# Fitting a minibinder to a sheet and a basic loop of a PaaI thioesterase

This site on a PaaI family thioesterase from Euryarchaeota posed a mixed chemical problem. Its strands exposed nonpolar side chains right beside a cluster of lysines and arginine, so a binder had to cover a greasy surface while accommodating positive charge.

The target sequence: MSYIEDIKSKGNAANPYFCLMGIEAGDFGGGRAELSMKVRGDMLNGAGWLQGGVYVSLADEAMALAIFTVLEEGKGIATVSESTDYYKGLKSGILTAKAKIIKKTRKLIFAESITCSEDGSTVYSRTSASFLITG

The starting minibinder, 70 residues long: HIVLDDEIYDILDELVDIMQYLNFPIEGGGPPSDEQVEWFINSKETQDIIEKHGLTEEEVRQMLRVIFGQ

The two are predicted to dock like this:
Amino acid sequence: MSYIEDIKSKGNAANPYFCLMGIEAGDFGGGRAELSMKVRGDMLNGAGWLQGGVYVSLADEAMALAIFTVLEEGKGIATVSESTDYYKGLKSGILTAKAKIIKKTRKLIFAESITCSEDGSTVYSRTSASFLITG
Amino acid sequence: HIVLDDEIYDILDELVDIMQYLNFPIEGGGPPSDEQVEWFINSKETQDIIEKHGLTEEEVRQMLRVIFGQ
């Protein structure tokens, strides 16, 4: 059963990291995906702001889901590089990631994701990434 | 500045093929060091690609920066 089929049938149980972080899938297909999560107090740094790695983790999972909506069955991906710019901090509420594929070649996928508020009005971060197609 | 068009993307794929052949580290490690880049560019396989496509070594450095998110 493909990862996409697992997500549709099992929801969060398809991915242990979704369960750990409270990540929920929104819409996905056609090389795009949305994920969301509630910011918890145990995700904050020592100054009370959402830890920077949480934005990256959600963006990375969103890009992976986006990629698997178009990746050939039996293929996988491995991250080559990710880079994140941070624009605004967050202490609570819903964090949303919206990911898309920029370009897929025979060997590589370039993707990006923003993280934003639930209504999309505030952008918190942007992650750009390259992936090696495996298998 | 390299403009990313279909020909350049095909060359990026060829460079990835060479990296895999040479066991050059690709995934999970961040960008290669300057010494690793020089080693890769000086390999016979990479020099063959440079000649095949009429490239310069600096253009290949730019392509590596694209692959490794630089």

All structures and binding outcomes here came from computation, and none was measured.

At the start, binder helix 1 lay against target Lys103, the Thr105–Arg106–Lys107 loop, Leu108 and Phe110. A binder loop and helix 4 met the target's strands around Ala78, Val80, Ser81, Phe110 and Ser130. In each round, a script swapped residues in the incumbent, the best binder so far, and the variant was compared with it.

## 1. L12H

Leu12, in binder helix 1, only grazed target Leu108 and Phe110. Histidine was predicted to impair binding severely, and no reliable pose emerged. Such light contacts hardly explained the loss, although a polar ring may have suited these nonpolar neighbours poorly.

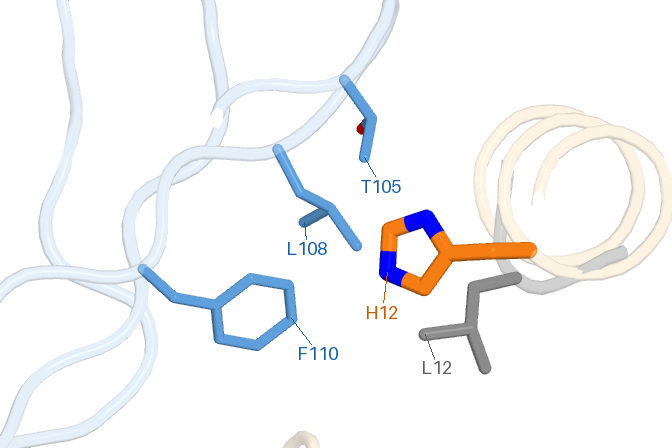
L12H overlaid on the incumbent's pose, with the old side chain gray, the new one orange, and target Thr105, Leu108 and Phe110 blue. The close-ups each come from a single predicted structure, whose polar contacts are dashed; only those that persist from model to model count as bonds in the text.

## 2. Y9N/G30Q/F68Y

Binder Tyr9, in helix 1, rested against target Lys103, Thr105 and Phe110, while loop residue Gly30 had no steady partner. Phe68, in helix 4, touched target Val80 and hydrogen-bonded through its backbone to Ser81. Together the swaps were predicted to weaken binding.

Tyr68 preserved both contacts and Gln30 made none. Asn9 hydrogen-bonded to Lys103 and touched Thr105 but lost Phe110, and binder Asp6 lost its salt bridge to Lys103. Position 9 was the likeliest cause, though this round could not isolate it.

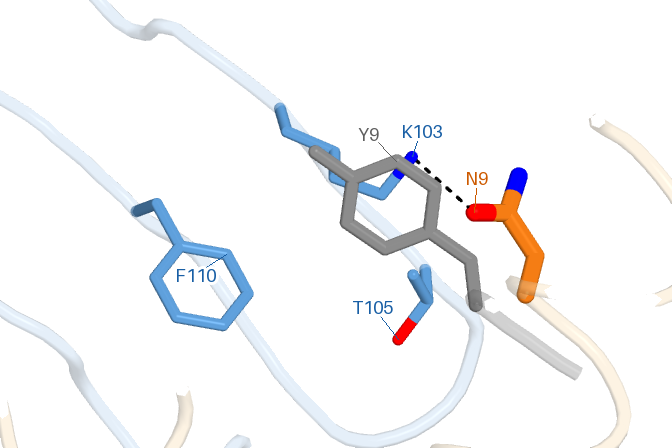
Y9N beside target Lys103, Thr105 and Phe110.

## 3. D6T

Asp6, in binder helix 1, formed a salt bridge with target Lys103. The swap was expected to hurt binding. Thr6 held no lasting target contact, which suggested that the charge pair had been useful.

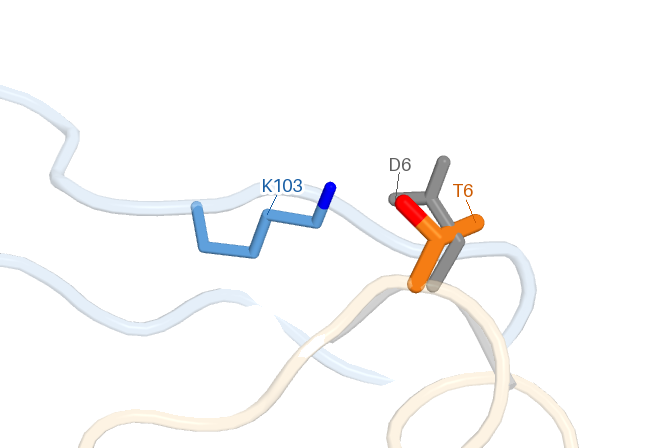
D6T with target Lys103.

## 4. D13E

Asp13, in binder helix 1, nestled against target Arg106 and Lys107, hydrogen-bonding to their backbone and to Thr105. Glutamate was predicted to weaken binding greatly, and the binder could not be placed with confidence. With the charge unchanged, the extra methylene probably pushed the carboxylate out of register with the loop.

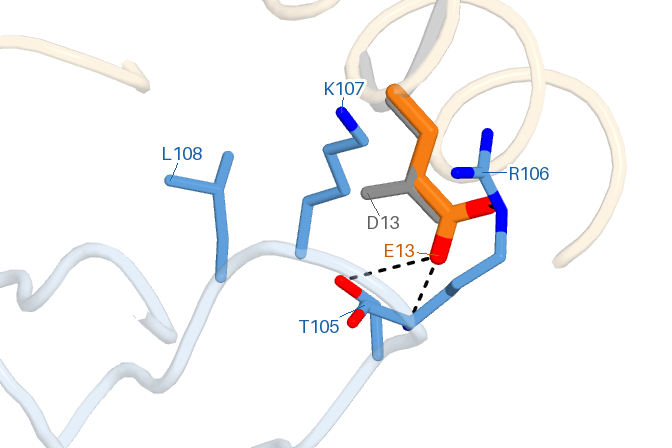
D13E at target Thr105, Arg106, Lys107 and Leu108.

## 5. Q20R/E27L/G30S

Binder Gln20, in helix 1, hydrogen-bonded to target Lys107. In the binder loop, Glu27 touched target Ala78 and Gly30 made no steady contact. The combination was predicted to impair binding.

Leu27 spread over target Ala78, Val80 and Leu132, while Ser30 stayed free. Arg20 reached target Leu132 and the Ile133 backbone but brought positive charge close to Lys107. Repulsion may have outweighed the added packing, though the swaps' effects were inseparable.

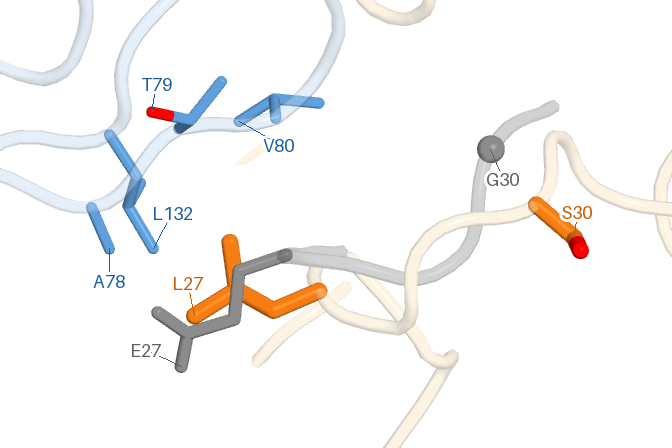
E27L/G30S with target Ala78, Thr79, Val80 and Leu132.

## 6. D13W

Tryptophan replaced the binder aspartate that gripped the target's Thr105–Lys107 loop. This was expected to hurt binding badly. No trustworthy pose remained, plausibly because a bulky indole could neither fit there nor accept the loop's hydrogen bonds.

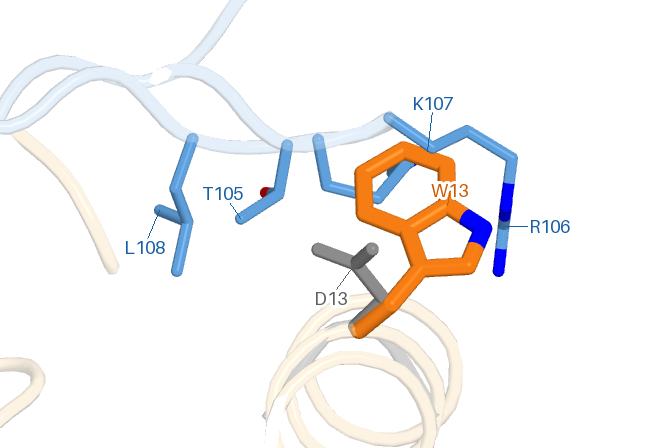
D13W overlaid on the incumbent's pose, with target Thr105 through Leu108.

## 7. Y9N

Binder Tyr9, which leaned on target Lys103, Thr105 and Phe110, was now swapped alone. Asparagine was predicted to weaken binding. Again it bonded to Lys103 and touched Thr105, while binder Ile67 picked up target Leu108. These contacts apparently could not repay the loss of both the Phe110 packing and binder Asp6's salt bridge.

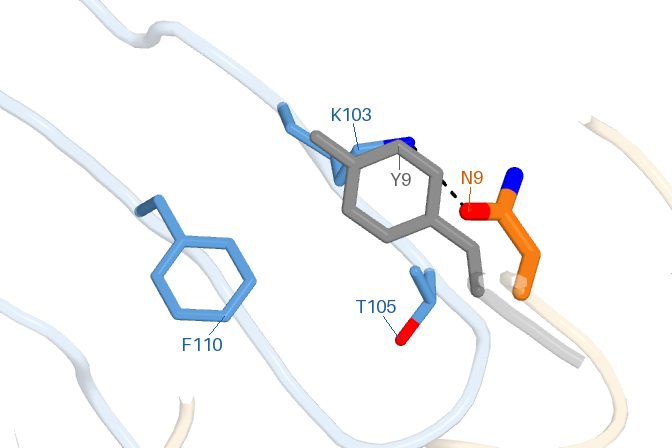
Y9N with target Lys103, Thr105 and Phe110.

## 8. Y9Q

Glutamine took the place of the same binder ring over target Lys103, Thr105 and Phe110. It was predicted to impair binding sharply, leaving the pose uncertain. A neutral amide again seemed a poor substitute, but no contacts were available to explain why it fared worse than asparagine.

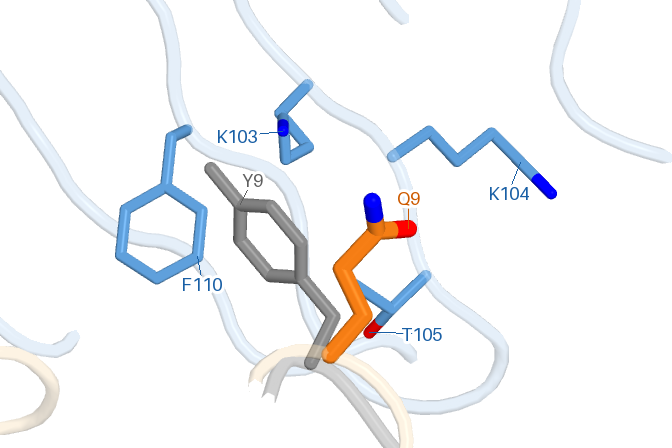
Y9Q near target Lys103, Lys104, Thr105 and Phe110.

## 9. V66D

Val66, in binder helix 4, sat against target Phe110. Aspartate was predicted to leave binding about the same and was not kept. Asp66 merely brushed the ring, but binder Ile2 and Leu12 closed onto it, perhaps compensating.

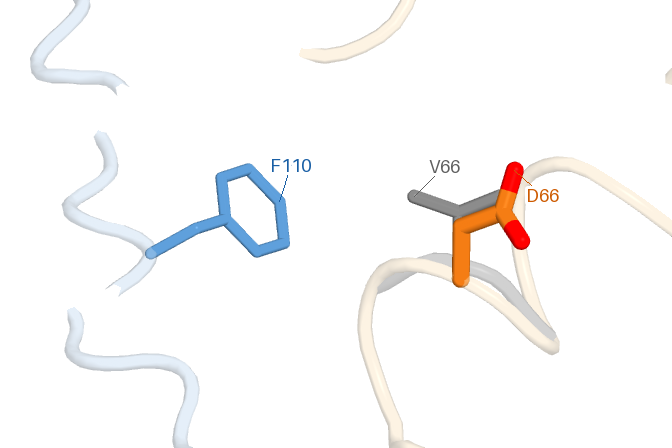
V66D beside target Phe110.

## 10. V16L

Val16, in binder helix 1, contacted target Lys107 and Leu108. Leucine was expected to hurt binding. It retained both partners, while binder Leu12 gained packing with Leu108 and binder Asp17 with Lys107. The contacts did not explain the loss, though the larger side chain may have crowded the fit.

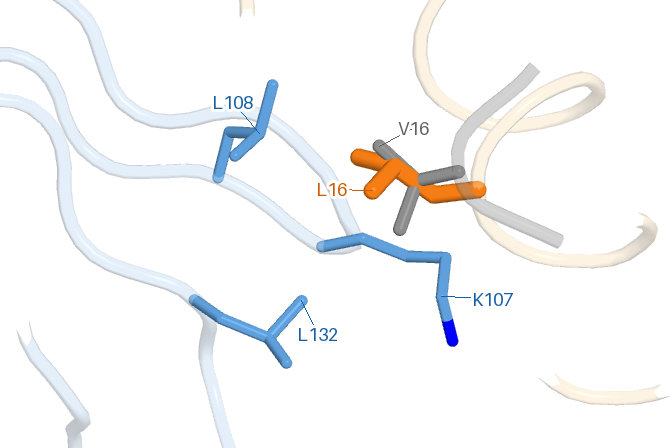
V16L among target Lys107, Leu108 and Leu132.

## 11. D13Q

Binder Asp13, hydrogen-bonded to target Thr105 and the adjoining backbone, became glutamine. The swap was predicted to weaken binding drastically, with no dependable pose. Glutamine added glutamate's length and removed the charge, reinforcing the inference that this loop needed a short carboxylate.

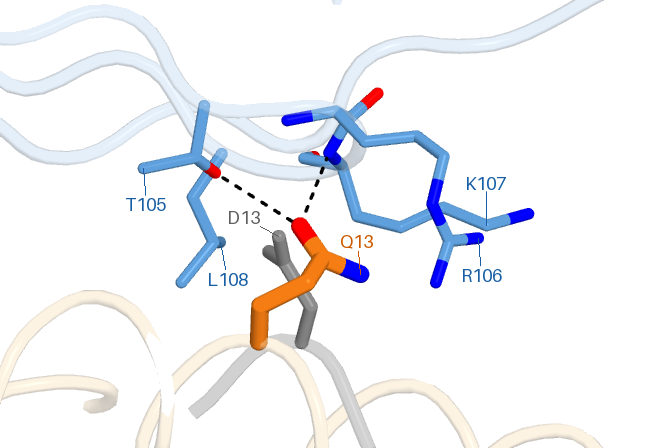
D13Q at target Thr105, Arg106, Lys107 and Leu108.

## 12. E27A

Glu27, in the binder loop, lay against target Ala78. Alanine was predicted to improve binding, and this variant became the incumbent. Ala27 touched both Ala78 and target Val80. The likely benefit was taking a carboxylate, costly to strip of water, off a nonpolar patch. Leucine had done that too in round 5, but its companion swaps may have masked any gain.

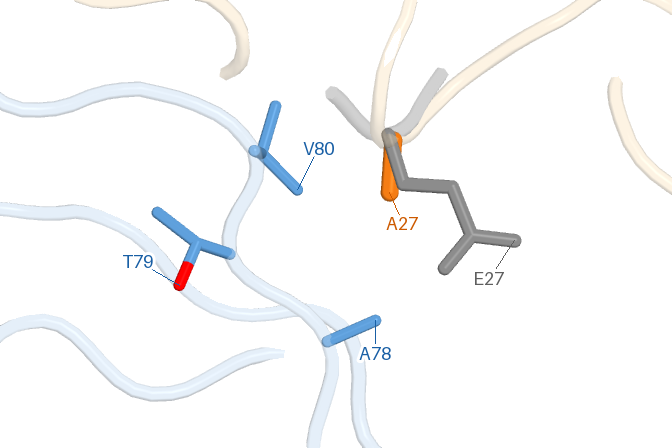
E27A with target Ala78, Thr79 and Val80.

## 13. I26T

In the new incumbent, loop residue Ile26 covered target Val80 and Leu132. Threonine was predicted to impair binding. It scarcely reached either residue, probably being too small and polar for this patch.

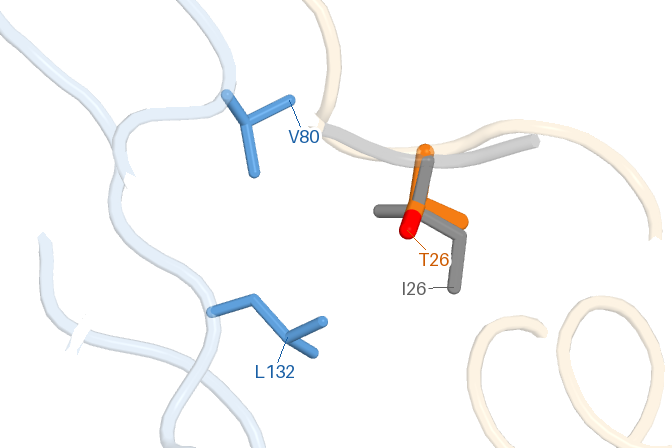
I26T beside target Val80 and Leu132.

## 14. Y9D

Binder Tyr9 still lay across target Lys103, Thr105 and Phe110. Aspartate was expected to make little difference to binding, and tyrosine stayed.

Asp9 lost Phe110 but touched the other two and took over the Lys103 salt bridge from binder Asp6, while binder Ile67 gained target Leu108. Preserving a charge pair may explain why aspartate held level where the similarly sized asparagine had not.

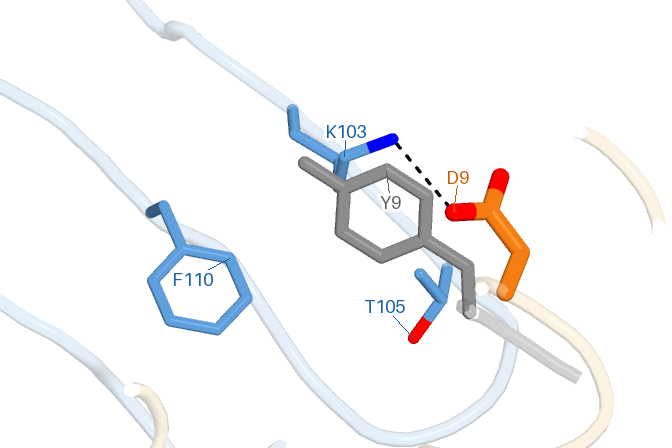
Y9D with target Lys103, Thr105 and Phe110.

## 15. D5T/I49L/L55V

Binder Asp5 and Leu55 sat in loops and Ile49 in helix 3, all without steady target contact. The trio was predicted to strengthen binding and was carried forward alongside E27A. None of the new residues engaged the target either, so the contacts offered no explanation, and no single swap could be credited.

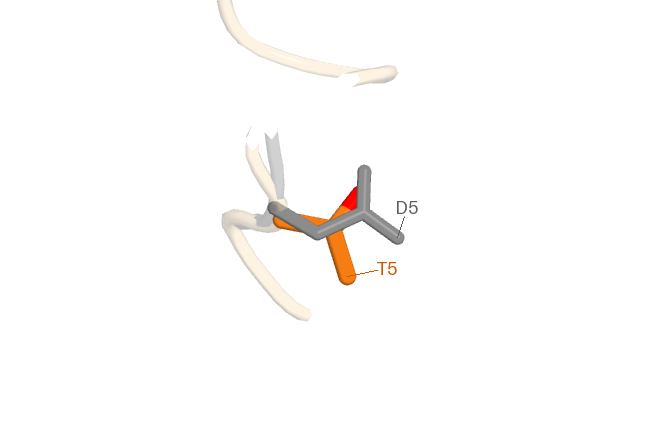
D5T, with no target residue near enough to draw.

## 16. I67F

Ile67, in binder helix 4, hydrogen-bonded through its backbone to target Ser130. Phenylalanine was predicted to impair binding severely.

Phe67 kept that bond and pressed against target Val80, Leu108 and Ser130. However, binder Leu12, Ile26 and Ala27 lost their respective contacts with target Phe110, Val80 and Ala78. The ring probably acted as a wedge, lifting other parts of the binder away.

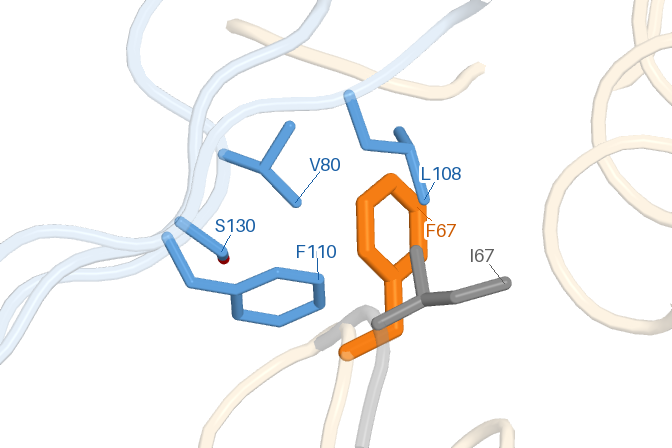
I67F among target Val80, Leu108, Phe110 and Ser130.

## 17. V3E

Val3, in the binder's N-terminal loop, had no persistent target partner. Glutamate was expected to help binding, and it joined the incumbent. Glu3 found no partner either, and binder Ala27 lost its contact with target Val80. The contacts left the gain unexplained, though long-range attraction to the basic site was one possibility.

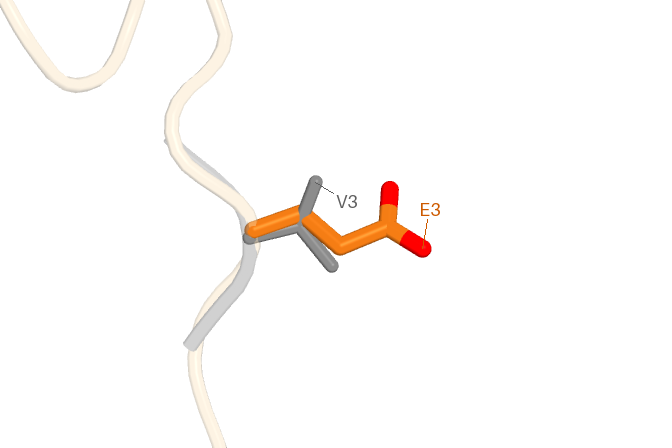
V3E, with no target residue within drawing distance.

## 18. I67N

Binder Ile67 now touched target Leu108 besides making its backbone bond to Ser130. Asparagine was predicted to weaken binding greatly. The bond survived, but the Leu108 contact vanished, and binder Leu12 and Ile26 came off target Phe110 and Val80, respectively. Taken with I67F, this suggested that the surrounding packing depended on both isoleucine's shape and its nonpolar character.

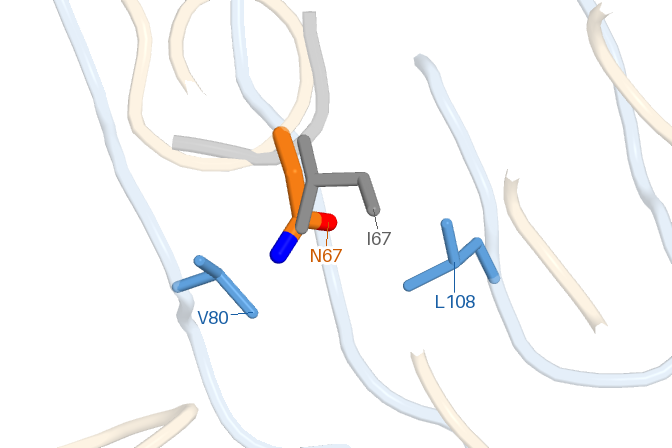
I67N beside target Val80 and Leu108.

## The final design and what the target favored

The best design came from round 17 and carried V3E/D5T/E27A/I49L/L55V. Together these swaps were predicted to improve binding greatly over the start, with a confidently modelled interface.

Its sequence: HIELTDEIYDILDELVDIMQYLNFPIAGGGPPSDEQVEWFINSKETQDLIEKHGVTEEEVRQMLRVIFGQ

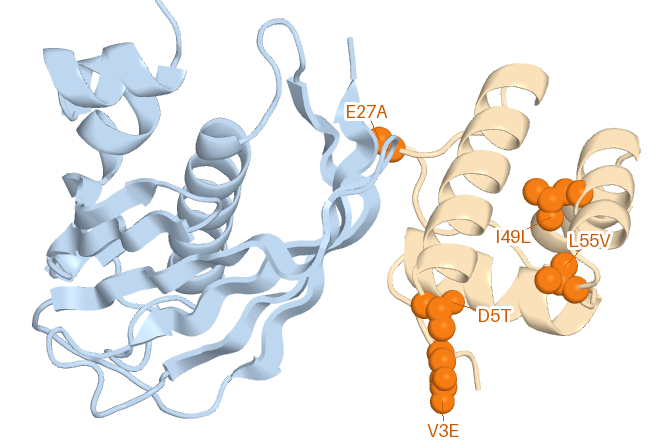
The final complex, with the target pale blue, the binder pale orange, and side chains changed from the start as orange spheres.

Along the target's basic stretch, the predictions favored precisely placed acids. Binder Asp13 against the Thr105–Lys107 loop tolerated none of its replacements, even glutamate. Binder Asp6 paired usefully with target Lys103, and Asp17, never varied, paired with target Arg106 and Lys107, with neutral binder Gln20 bonding to that same lysine. Position 9 did best with tyrosine or a salt-bridging aspartate.

Over the strands, they favored nonpolar binder side chains of matched size: Leu12, Val16, Ile26, Ala27 and especially Ile67. Backbone hydrogen bonds from Ile67 and Phe68 to target Ser130 and Ser81 completed the interface, while binder position 66 was more forgiving. Swaps outside the contact surface also helped, for unresolved reasons.

The predictions argued against neutral amides at position 9, extra length at 13, added bulk at 16 or 67, polar residues at 12, 26 or 67 and, less certainly, positive charge beside target Lys107.